# Editing a nanobody against a Flavobacterium T9SS sorting domain

The target, from a T9SS type A sorting domain-containing protein of Flavobacterium sp.: ANIFFDTNPAIVTNTFNTEFVAALGNSAFDSGSFMMVPNPASDFVQIYLQNNTESIKSILIHDVLGKTIKMIDEVNSNQTQINTSELSQGVYMIEITTNDGLKQVKKLVIK

The starting nanobody, which is the first lead: DVQLVESGGGLVQPGGSLRLSCAASESIISKSTMAWYRQGPGEQRELVAVILSRGSTDYADSVKGRFTISRDNAKNMVYLLMSNLRPEDTAVYYCNRINSSPWGQGTQVTVSS

Predicted starting complex, target first:
């Protein structure tokens, strides 16, 4: 249901997050949603899919200019650890695609 | 060999609060990434909150700002403080080490007027 959506800053966070949400038709729920911890991160970040019966297909890390700086493909797990030790301090966008095609983008801060 | 027992559920009106508790049979909570999950009627179990052994946390978008996960290492307990509850939070809530089995019986939370 498109119920509660917009209570979350996600709808305003950035333009391409809105683009991904529209493609999925979700309203605040999202079966491809995920958690990132710690955030802010320094050497690593753990990724956990909210639906633990789903699996991650790929992860893209984008800088604030939209450039893809890292790609991890064929993850095939509901969780993974990303090495962030080589990333400069700053804000990045993490894009996760699940094996069933759902996409979700969240902000990661490197400190 | 580790048993996890959830408690603290109940019937609550929309806007209300509950604190769920998770007791472990062993002192593993301080060393593990712990999580709360929930399963609504006819739905798959979903991850709601996570706490790393070092204390960092994250939450499902649908509960962020309303739920707080915490742990008490001295009591070997994990908690989920739920505020501003909504009917859609109605579910059986489970705690576990992240991505582990087996599951406990869970504790029912029902949000209804």
């Amino acid at each position: 249901a498109n119920i509660f959506f917009d209570t979350n800053p996600a709808i305003v966070t950035n333009t391409f997050n809105t683009e991904f949400v529209a493609a999925l038709g979700n309203s605040a729920f999202d079966s491809g949603s995920f958690m990132m911890v710690p955030n802010p991160a320094s050497d690593f970040v753990q990724i956990y899919l909210q639906n633990n019966t789903e699996s991650i297909k790929s992860i893209l890390i984008h800088d604030v200019l939209g450039k893809t700086i890292k790609m991890i493909d064929e993850v095939n797990s509901n969780q993974t650890q990303i090495n962030t030790s080589e990333l400069s301090q700053g804000v990045y966008m993490i894009e996760i695609t699940t094996n069933d095609g759902l996409k979700q983008v969240k902000k990661l801060v490197i400190k | 060999d580790v048993q996890l027992v959830e408690s603290g559920g109940g019937l609550v009106q929309p806007g209300g609060s509950l604190r769920l508790s998770c007791a472990a049979s062993e002192s593993i909570i301080s060393k593990s990434t712990m999580a709360w999950y929930r399963q609504g009627p006819g739905e798959q179990r979903e991850l709601v909150a996570v706490i790393l052994s070092r204390g960092s946390t994250d939450y499902a978008d649908s509960v962020k700002g309303r739920f707080t996960i915490s742990r008490d290492n001295a009591k070997n307990m994990v908690y989920l403080l739920m505020s501003n509850l909504r009917p859609e939070d109605t579910a059986v809530y489970y705690c576990n080490r992240i991505n582990s089995s087996p599951w406990g019986q869970g504790t029912q939370v029902t949000v209804s007027s």

The site spans target strand residues, including Met35, Met36, Val37, Tyr48, Gln79 and Lys106, and loop residues such as Pro38, Gln50 and Asn78. The nanobody meets it with CDR2, CDR3 and part of its framework. Numbering runs sequentially along each chain, and edited residues always belong to the binder.

All structures and outcomes here are computed, and no affinity has been measured.

## Round 1

Thr57 in CDR2 only grazes the target's Val37. What does changing Thr57 to Ala do?

Predicted affinity is higher, and the variant becomes the current lead. Alanine makes the same faint contact, so the contacts leave the gain unexplained.

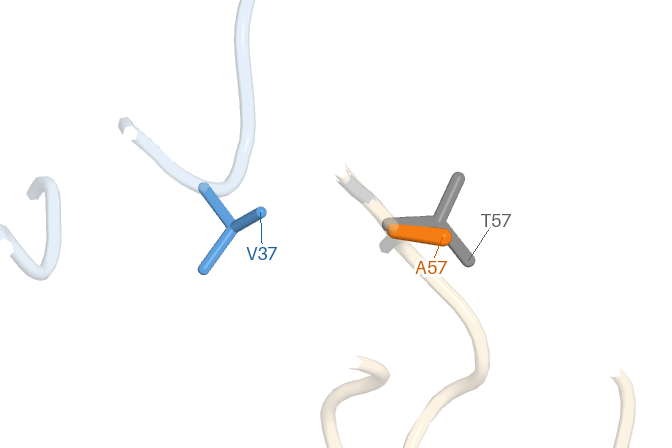
Thr57 to Ala near Val37, with the old side chain gray, the new one orange and target residues blue. Here and below, any dashes link polar atoms that lie close in one sampled model; the discussion ignores those that don't recur across predictions.

## Round 2

Ile98 in CDR3 rests against the target's Tyr48. How does Ile98 to Gln fare?

The edit is expected to reduce affinity and is dropped. Glutamine hydrogen-bonds to Tyr48, but the binder's Asn99 loses its hydrogen bonds to the target's Asn78 and Gln79. That loss, with the missing nonpolar contact, probably outweighs some new packing elsewhere.

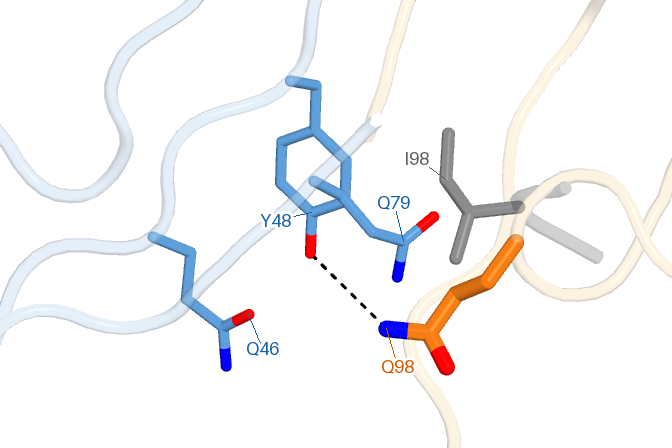
Ile98 to Gln beside the target's Gln46, Tyr48 and Gln79.

## Round 3

In CDR2, Asp58 lies against the target's Met35 and hydrogen-bonds to the Met36 backbone, while Tyr59 brushes Met35. What follows from Asp58 to Thr with Tyr59 to Phe?

Predicted affinity is far lower, so neither is kept. Threonine retains the bond and touches the target's Met35, Met36 and Val37, while phenylalanine stays peripheral. The binder's Val50 loses the target's Met35 and its Ser56 loses Pro38, suggesting that CDR2 sits less well.

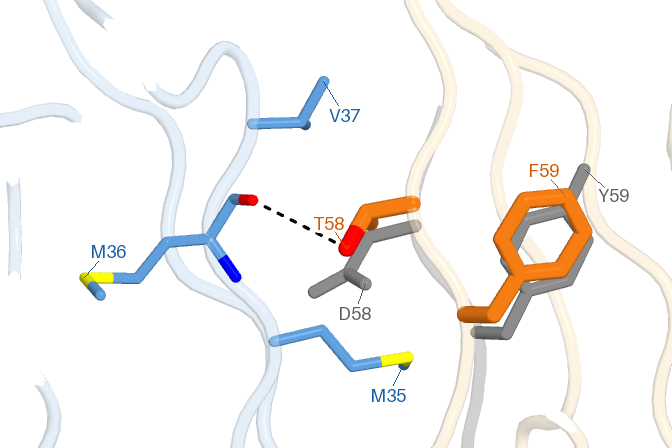
Asp58 to Thr and Tyr59 to Phe beside the target's Met35, Met36 and Val37.

## Round 4

Ser56 in CDR2 sits against the target's Pro38. What is the effect of Ser56 to Arg?

This is expected to reduce affinity sharply, and serine stays. The complex cannot be modelled reliably, so there are no new contacts to read. A long, charged side chain may fit poorly beside the proline.

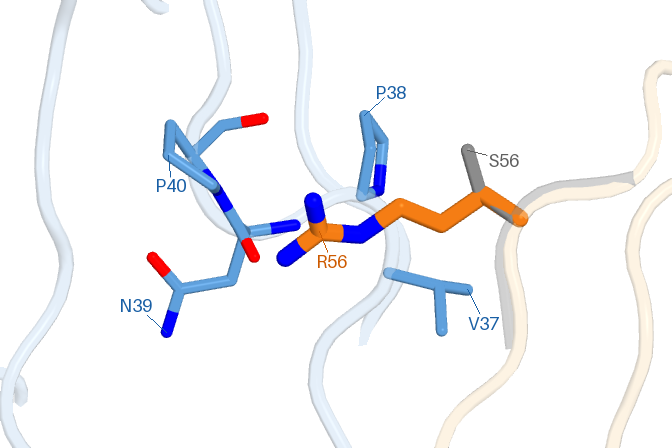
Ser56 to Arg near the target's Val37, Pro38, Asn39 and Pro40.

## Round 5

Leu52 in CDR2 contacts the target's Val37, and Tyr59 skims Met35. What happens with Leu52 to Ile and Tyr59 to Phe?

Predicted affinity is about the same, and the current lead stands. Both residues repeat their predecessors' contacts, as befits conservative swaps. The binder's Thr33 gains the target's Tyr48 and its Val50 gains Val37, without evident benefit.

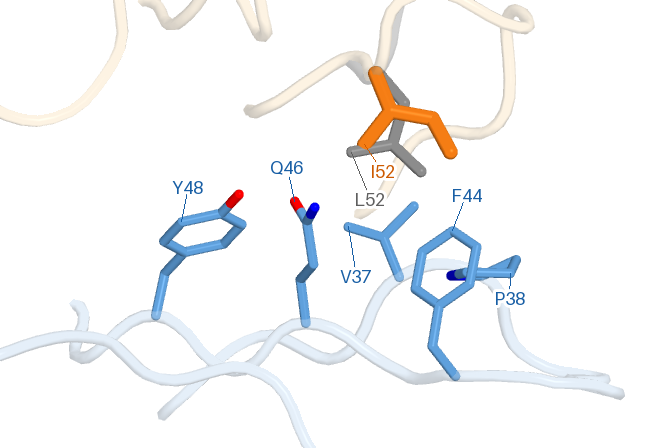
Leu52 to Ile with the target's Val37, Pro38, Phe44 and Tyr48.

## Round 6

Asp58 bonds to the target's Met36 backbone, and Ile98 leans on Tyr48. How does the binder respond to Asp58 to Val plus Ile98 to Phe?

Predicted affinity is much lower, and the pair is discarded. No dependable pose emerges. Valine's side chain cannot hydrogen-bond and phenylalanine needs more room than isoleucine, so either could be responsible.

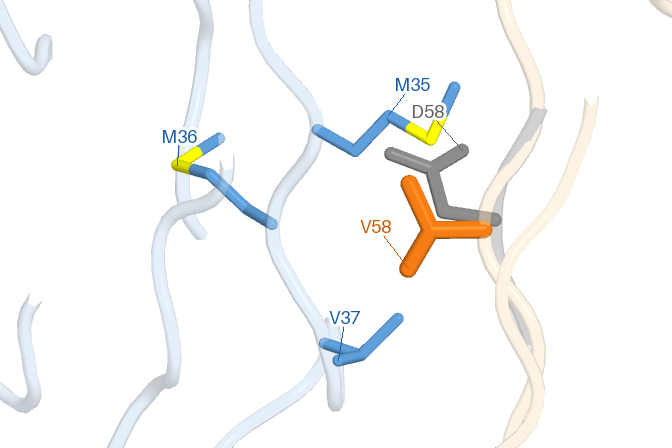
Asp58 to Val beside the target's Met35, Met36 and Val37.

## Round 7

With its contacts to the target's Met35 and Met36 backbone, how does Asp58 take the single edit Asp58 to Tyr?

A large drop in affinity is predicted, and aspartate remains. The binder can no longer be placed with confidence. A bulky ring probably cannot substitute for a short polar group so close to the target's backbone.

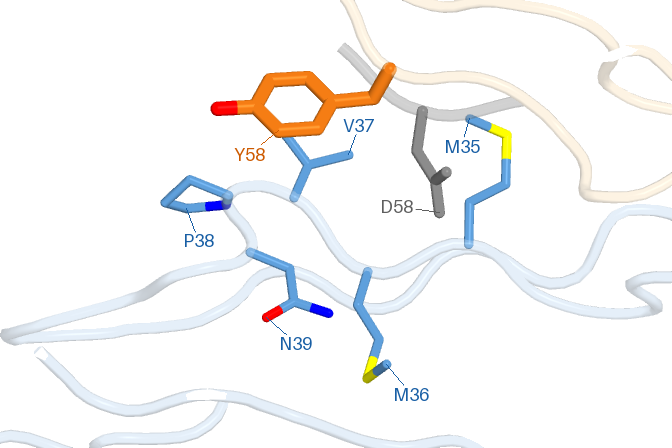
Asp58 to Tyr along the target's Met35 to Asn39.

## Round 8

Asp58 sits at the target's Met35 and Met36, and Ile98 at Tyr48. What comes of Asp58 to Arg together with Ile98 to Phe?

The pair is expected to reduce affinity greatly and is set aside. The binding arrangement is uncertain. Arginine adds length and reverses the charge, but its effect cannot be separated from that of phenylalanine.

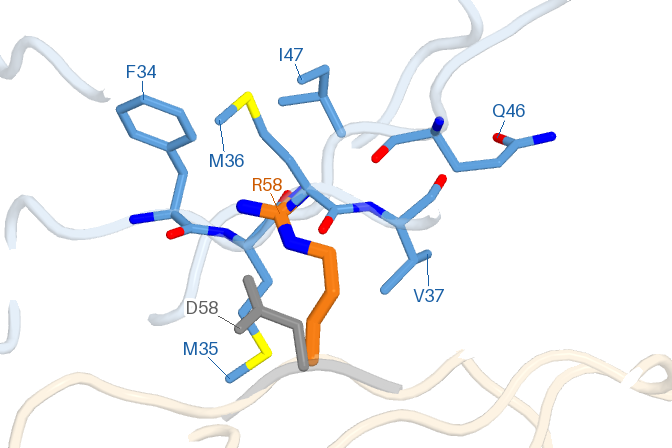
Asp58 to Arg near the target's Phe34 to Val37, Gln46 and Ile47.

## Round 9

Asp58 touches the target's Met35 and bonds to the Met36 backbone. What does Asp58 to Trp do by itself?

Predicted affinity is far lower, leaving the current lead unchanged. As with tyrosine, no trustworthy pose is found, which supports the inference that this position is unsuited to large aromatics.

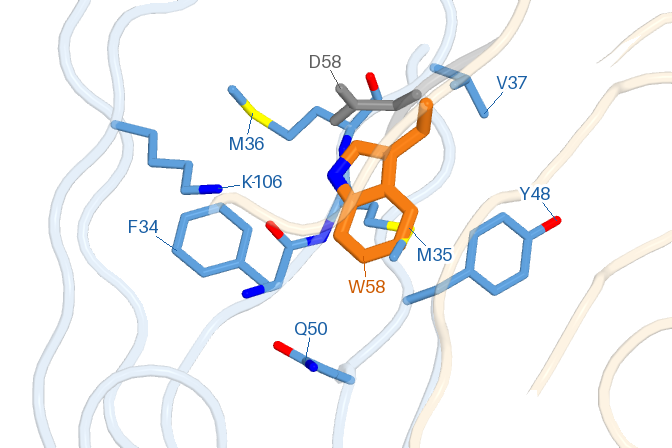
Asp58 to Trp near the target's Phe34 to Val37, Tyr48, Gln50 and Lys106.

## Round 10

Asp58 engages the target's Met35 and Met36, while Tyr59 scarcely reaches Met35. How do Asp58 to Ser and Tyr59 to Phe fare together?

Predicted affinity is lower, and neither is carried forward. Serine keeps the Met35 contact and the backbone bond, and phenylalanine remains marginal. Since Tyr59 to Phe was tolerated in round 5, serine is the likelier cause: a hydroxyl may be an incomplete substitute for the carboxylate.

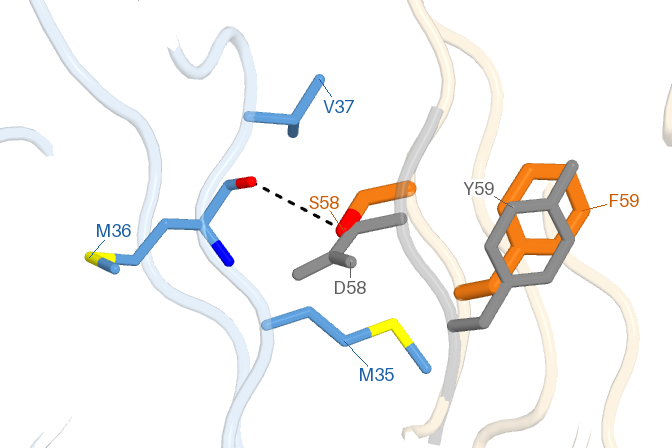
Asp58 to Ser and Tyr59 to Phe beside the target's Met35, Met36 and Val37.

## Round 11

Neither Ser53 nor Arg54 in CDR2 touches the target consistently. What results from Ser53 to Val with Arg54 to Lys?

The pair is expected to enhance affinity, and both join the current lead. Neither new residue makes a lasting contact. An effect on loop shape is possible, but the contacts offer no explanation and neither edit can be credited alone.

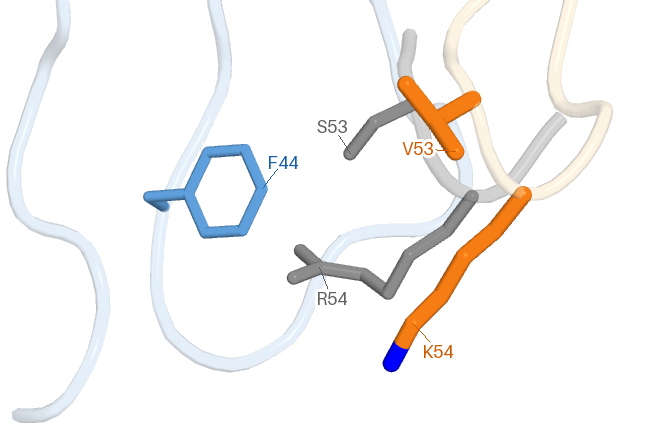
Ser53 to Val and Arg54 to Lys, shown with the target's Phe44.

## Round 12

Asp58 bonds to the target's Met36 backbone, and Asn99 in CDR3 bonds to Asn78 and Gln79. What about Asp58 to Glu with Asn99 to Ser?

Predicted affinity is lower, so both are dropped. Glutamate lies against the target's Met35 and Val37 but misses the backbone bond, while serine holds only Gln79. Glutamate may be too long and serine too short, though their shares of the loss are unknown.

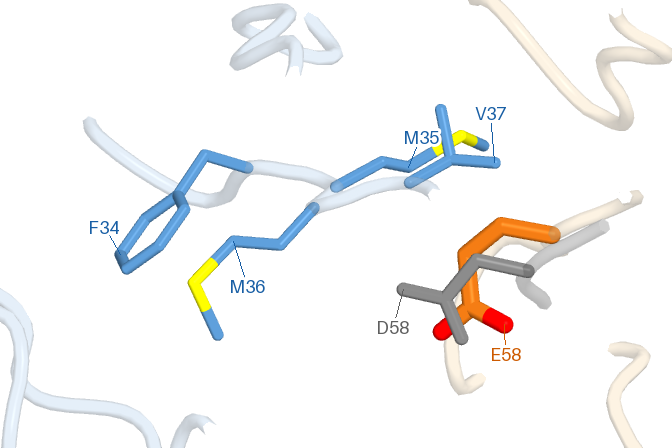
Asp58 to Glu beside the target's Phe34 to Val37.

## Round 13

Leu52 rests on the target's Val37, and Asn99 hydrogen-bonds to Asn78 and Gln79. How do Leu52 to Met and Asn99 to Leu turn out?

They are expected to reduce affinity steeply and are not kept. The modelled pose is unreliable. Leucine cannot reproduce asparagine's side-chain hydrogen bonds, a plausible cause, although methionine may also contribute.

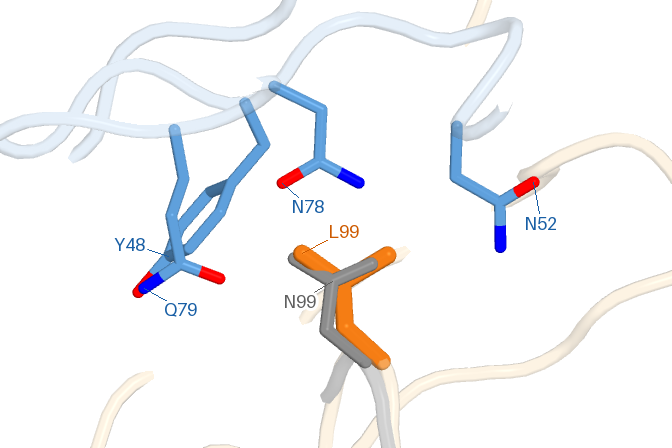
Asn99 to Leu near the target's Tyr48, Asn52, Asn78 and Gln79.

## Round 14

Ser32 in CDR1 has no regular target partner, while Leu52 meets the target's Val37. What happens with Ser32 to Asp and Leu52 to Asp?

Predicted affinity is higher, and this variant becomes the current lead. Asp32 makes no steady contact, and Asp52 only brushes the target's Val37 and Pro38. The binder's Thr33 now meets the target's Tyr48 as its Val50 leaves that ring. Leucine's packing appears dispensable, but the contacts do not clearly explain the gain or assign it to either edit.

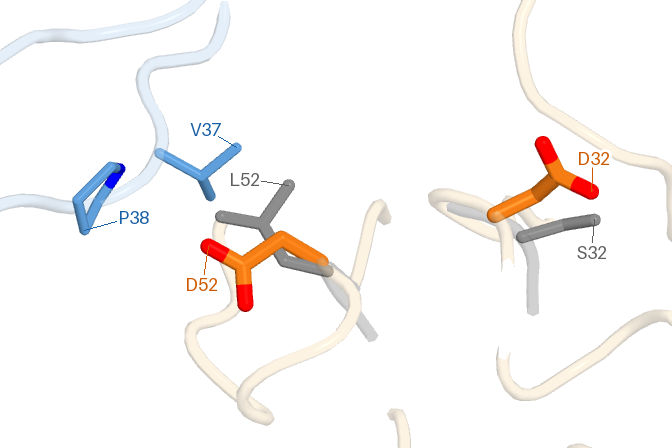
Ser32 to Asp and Leu52 to Asp, shown with the target's Val37 and Pro38.

## Round 15

Ser56 still sits against the target's Pro38. What does Ser56 to Ala do?

Predicted affinity is essentially unchanged, and the current lead keeps serine. Alanine makes the same contact, suggesting that a compact side chain matters more here than the hydroxyl.

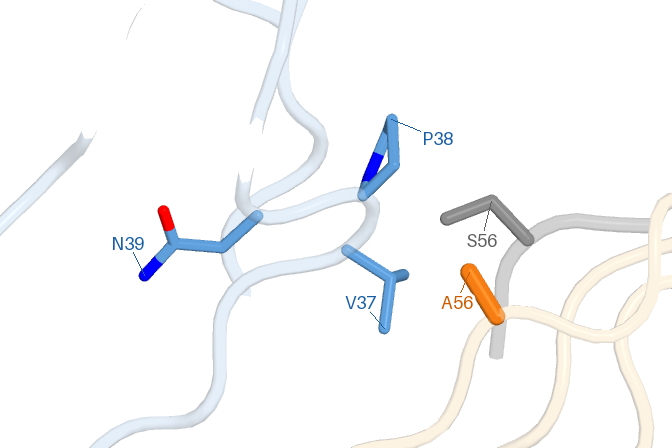
Ser56 to Ala beside the target's Val37, Pro38 and Asn39.

## Round 16

Tyr59 lightly touches the target's Met35, and Ile98 rests against Tyr48. What follows from Tyr59 to Trp with Ile98 to Trp?

Predicted affinity is much lower, and both are discarded. No convincing pose is obtained. Crowding is plausible at either position; every variant with an aromatic at 98 has fared poorly, but always alongside another edit.

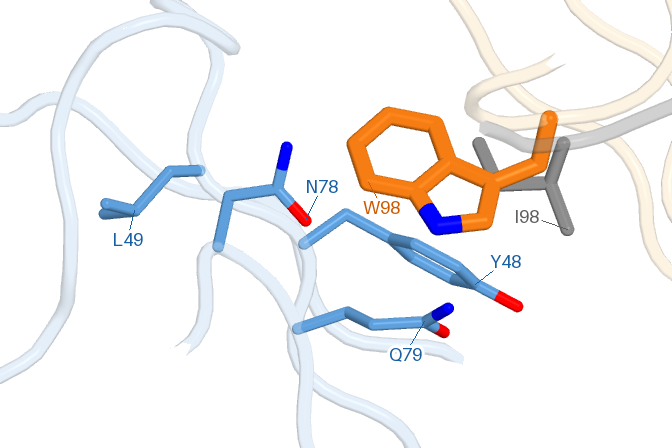
Ile98 to Trp near the target's Tyr48, Leu49, Asn78 and Gln79.

## Round 17

Asp58 bonds to the target's Met36 backbone; Asn99 bonds to Asn78 and Gln79 and also nestles against the latter. How does Asp58 to Tyr with Asn99 to Gln fare?

The pair is expected to reduce affinity severely and is dropped. The pose is again unresolved. Tyrosine alone did this in round 7, so the result says little about glutamine.

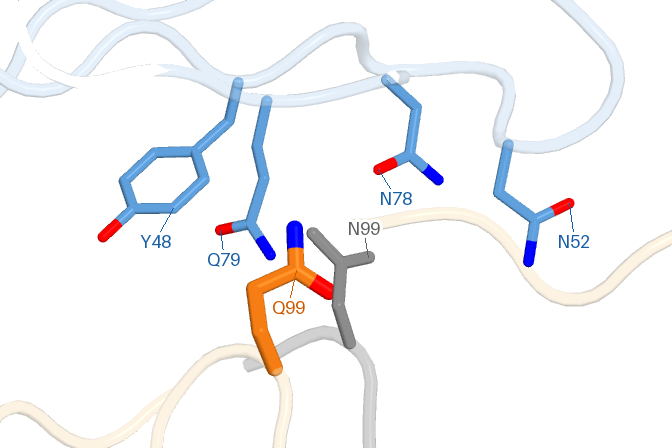
Asn99 to Gln near the target's Tyr48, Asn52, Asn78 and Gln79.

## Round 18

Ser56 contacts the target's Pro38, and Ala57 grazes Val37. What is the effect of Ser56 to Trp with Ala57 to Phe?

Predicted affinity is lower, and the current lead stays. Tryptophan covers the target's Val37 and Pro38, phenylalanine hardly engages, and the binder's Val50 loses Val37. The added bulk may displace existing packing.

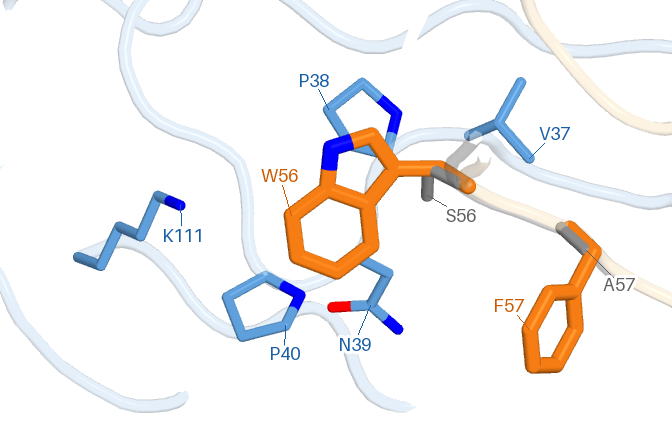
Ser56 to Trp and Ala57 to Phe near the target's Val37 to Pro40 and Lys111.

## Round 19

Asp52 skims the target's Val37 and Pro38, and Ser56 lies against Pro38. What comes of Asp52 to Thr with Ser56 to Asn?

The edits are expected to reduce affinity, and neither is kept. Threonine settles against the target's Val37 and asparagine retains Pro38. The binder's Val50 regains the target's Tyr48 while its Thr33 loses it, reversing the shift of round 14. Losing the charge at 52 or enlarging 56 could each be responsible.

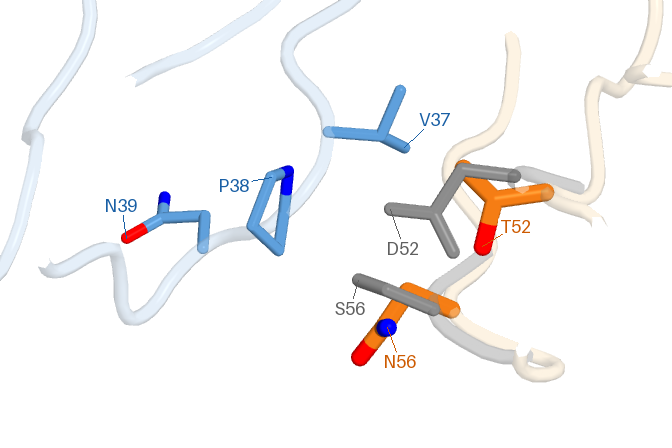
Asp52 to Thr and Ser56 to Asn beside the target's Val37, Pro38 and Asn39.

## The final design

The best design overall comes from round 14 and carries Ser32 to Asp, Leu52 to Asp, Ser53 to Val, Arg54 to Lys and Thr57 to Ala. Its predicted affinity is far higher than the starting nanobody's, and its interface is modelled with confidence.

Its sequence: DVQLVESGGGLVQPGGSLRLSCAASESIISKDTMAWYRQGPGEQRELVAVIDVKGSADYADSVKGRFTISRDNAKNMVYLLMSNLRPEDTAVYYCNRINSSPWGQGTQVTVSS

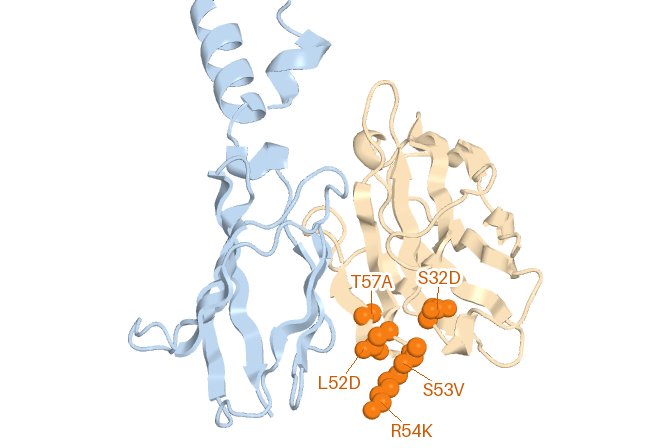
The final complex, with the target pale blue, the binder pale orange and side chains that differ from the start as orange spheres.

## What this target wants

The predictions favor keeping the binder's Asp58, short and polar, against the target's Met35 and Met36 backbone. In CDR3 they favor nonpolar Ile98 on the target's Tyr48 and the amide of Asn99 bonding to Asn78 and Gln79, although Asn99 was never edited alone. Binder position 56 is best kept small, as serine or alanine, against the target's Pro38.

Unedited binder residues complete the modelled interface. Thr33 meets the target's Tyr48, and Val50 its Met35 and Val37. In the framework, Leu47 lies against the target's Met35 and Gln50, pairing backbones with the latter; Glu46 also bonds to Gln50, and Asp61 forms a salt bridge with the target's Lys106.

The predictions argue against aromatics at binder position 58, arginine at 56, glutamine at 98 and, less certainly, large rings at 98. They favor leaving the central contacts intact and exploring the margins, at 32, 52, 53, 54 and 57, where the retained residues touch the target lightly or not at all.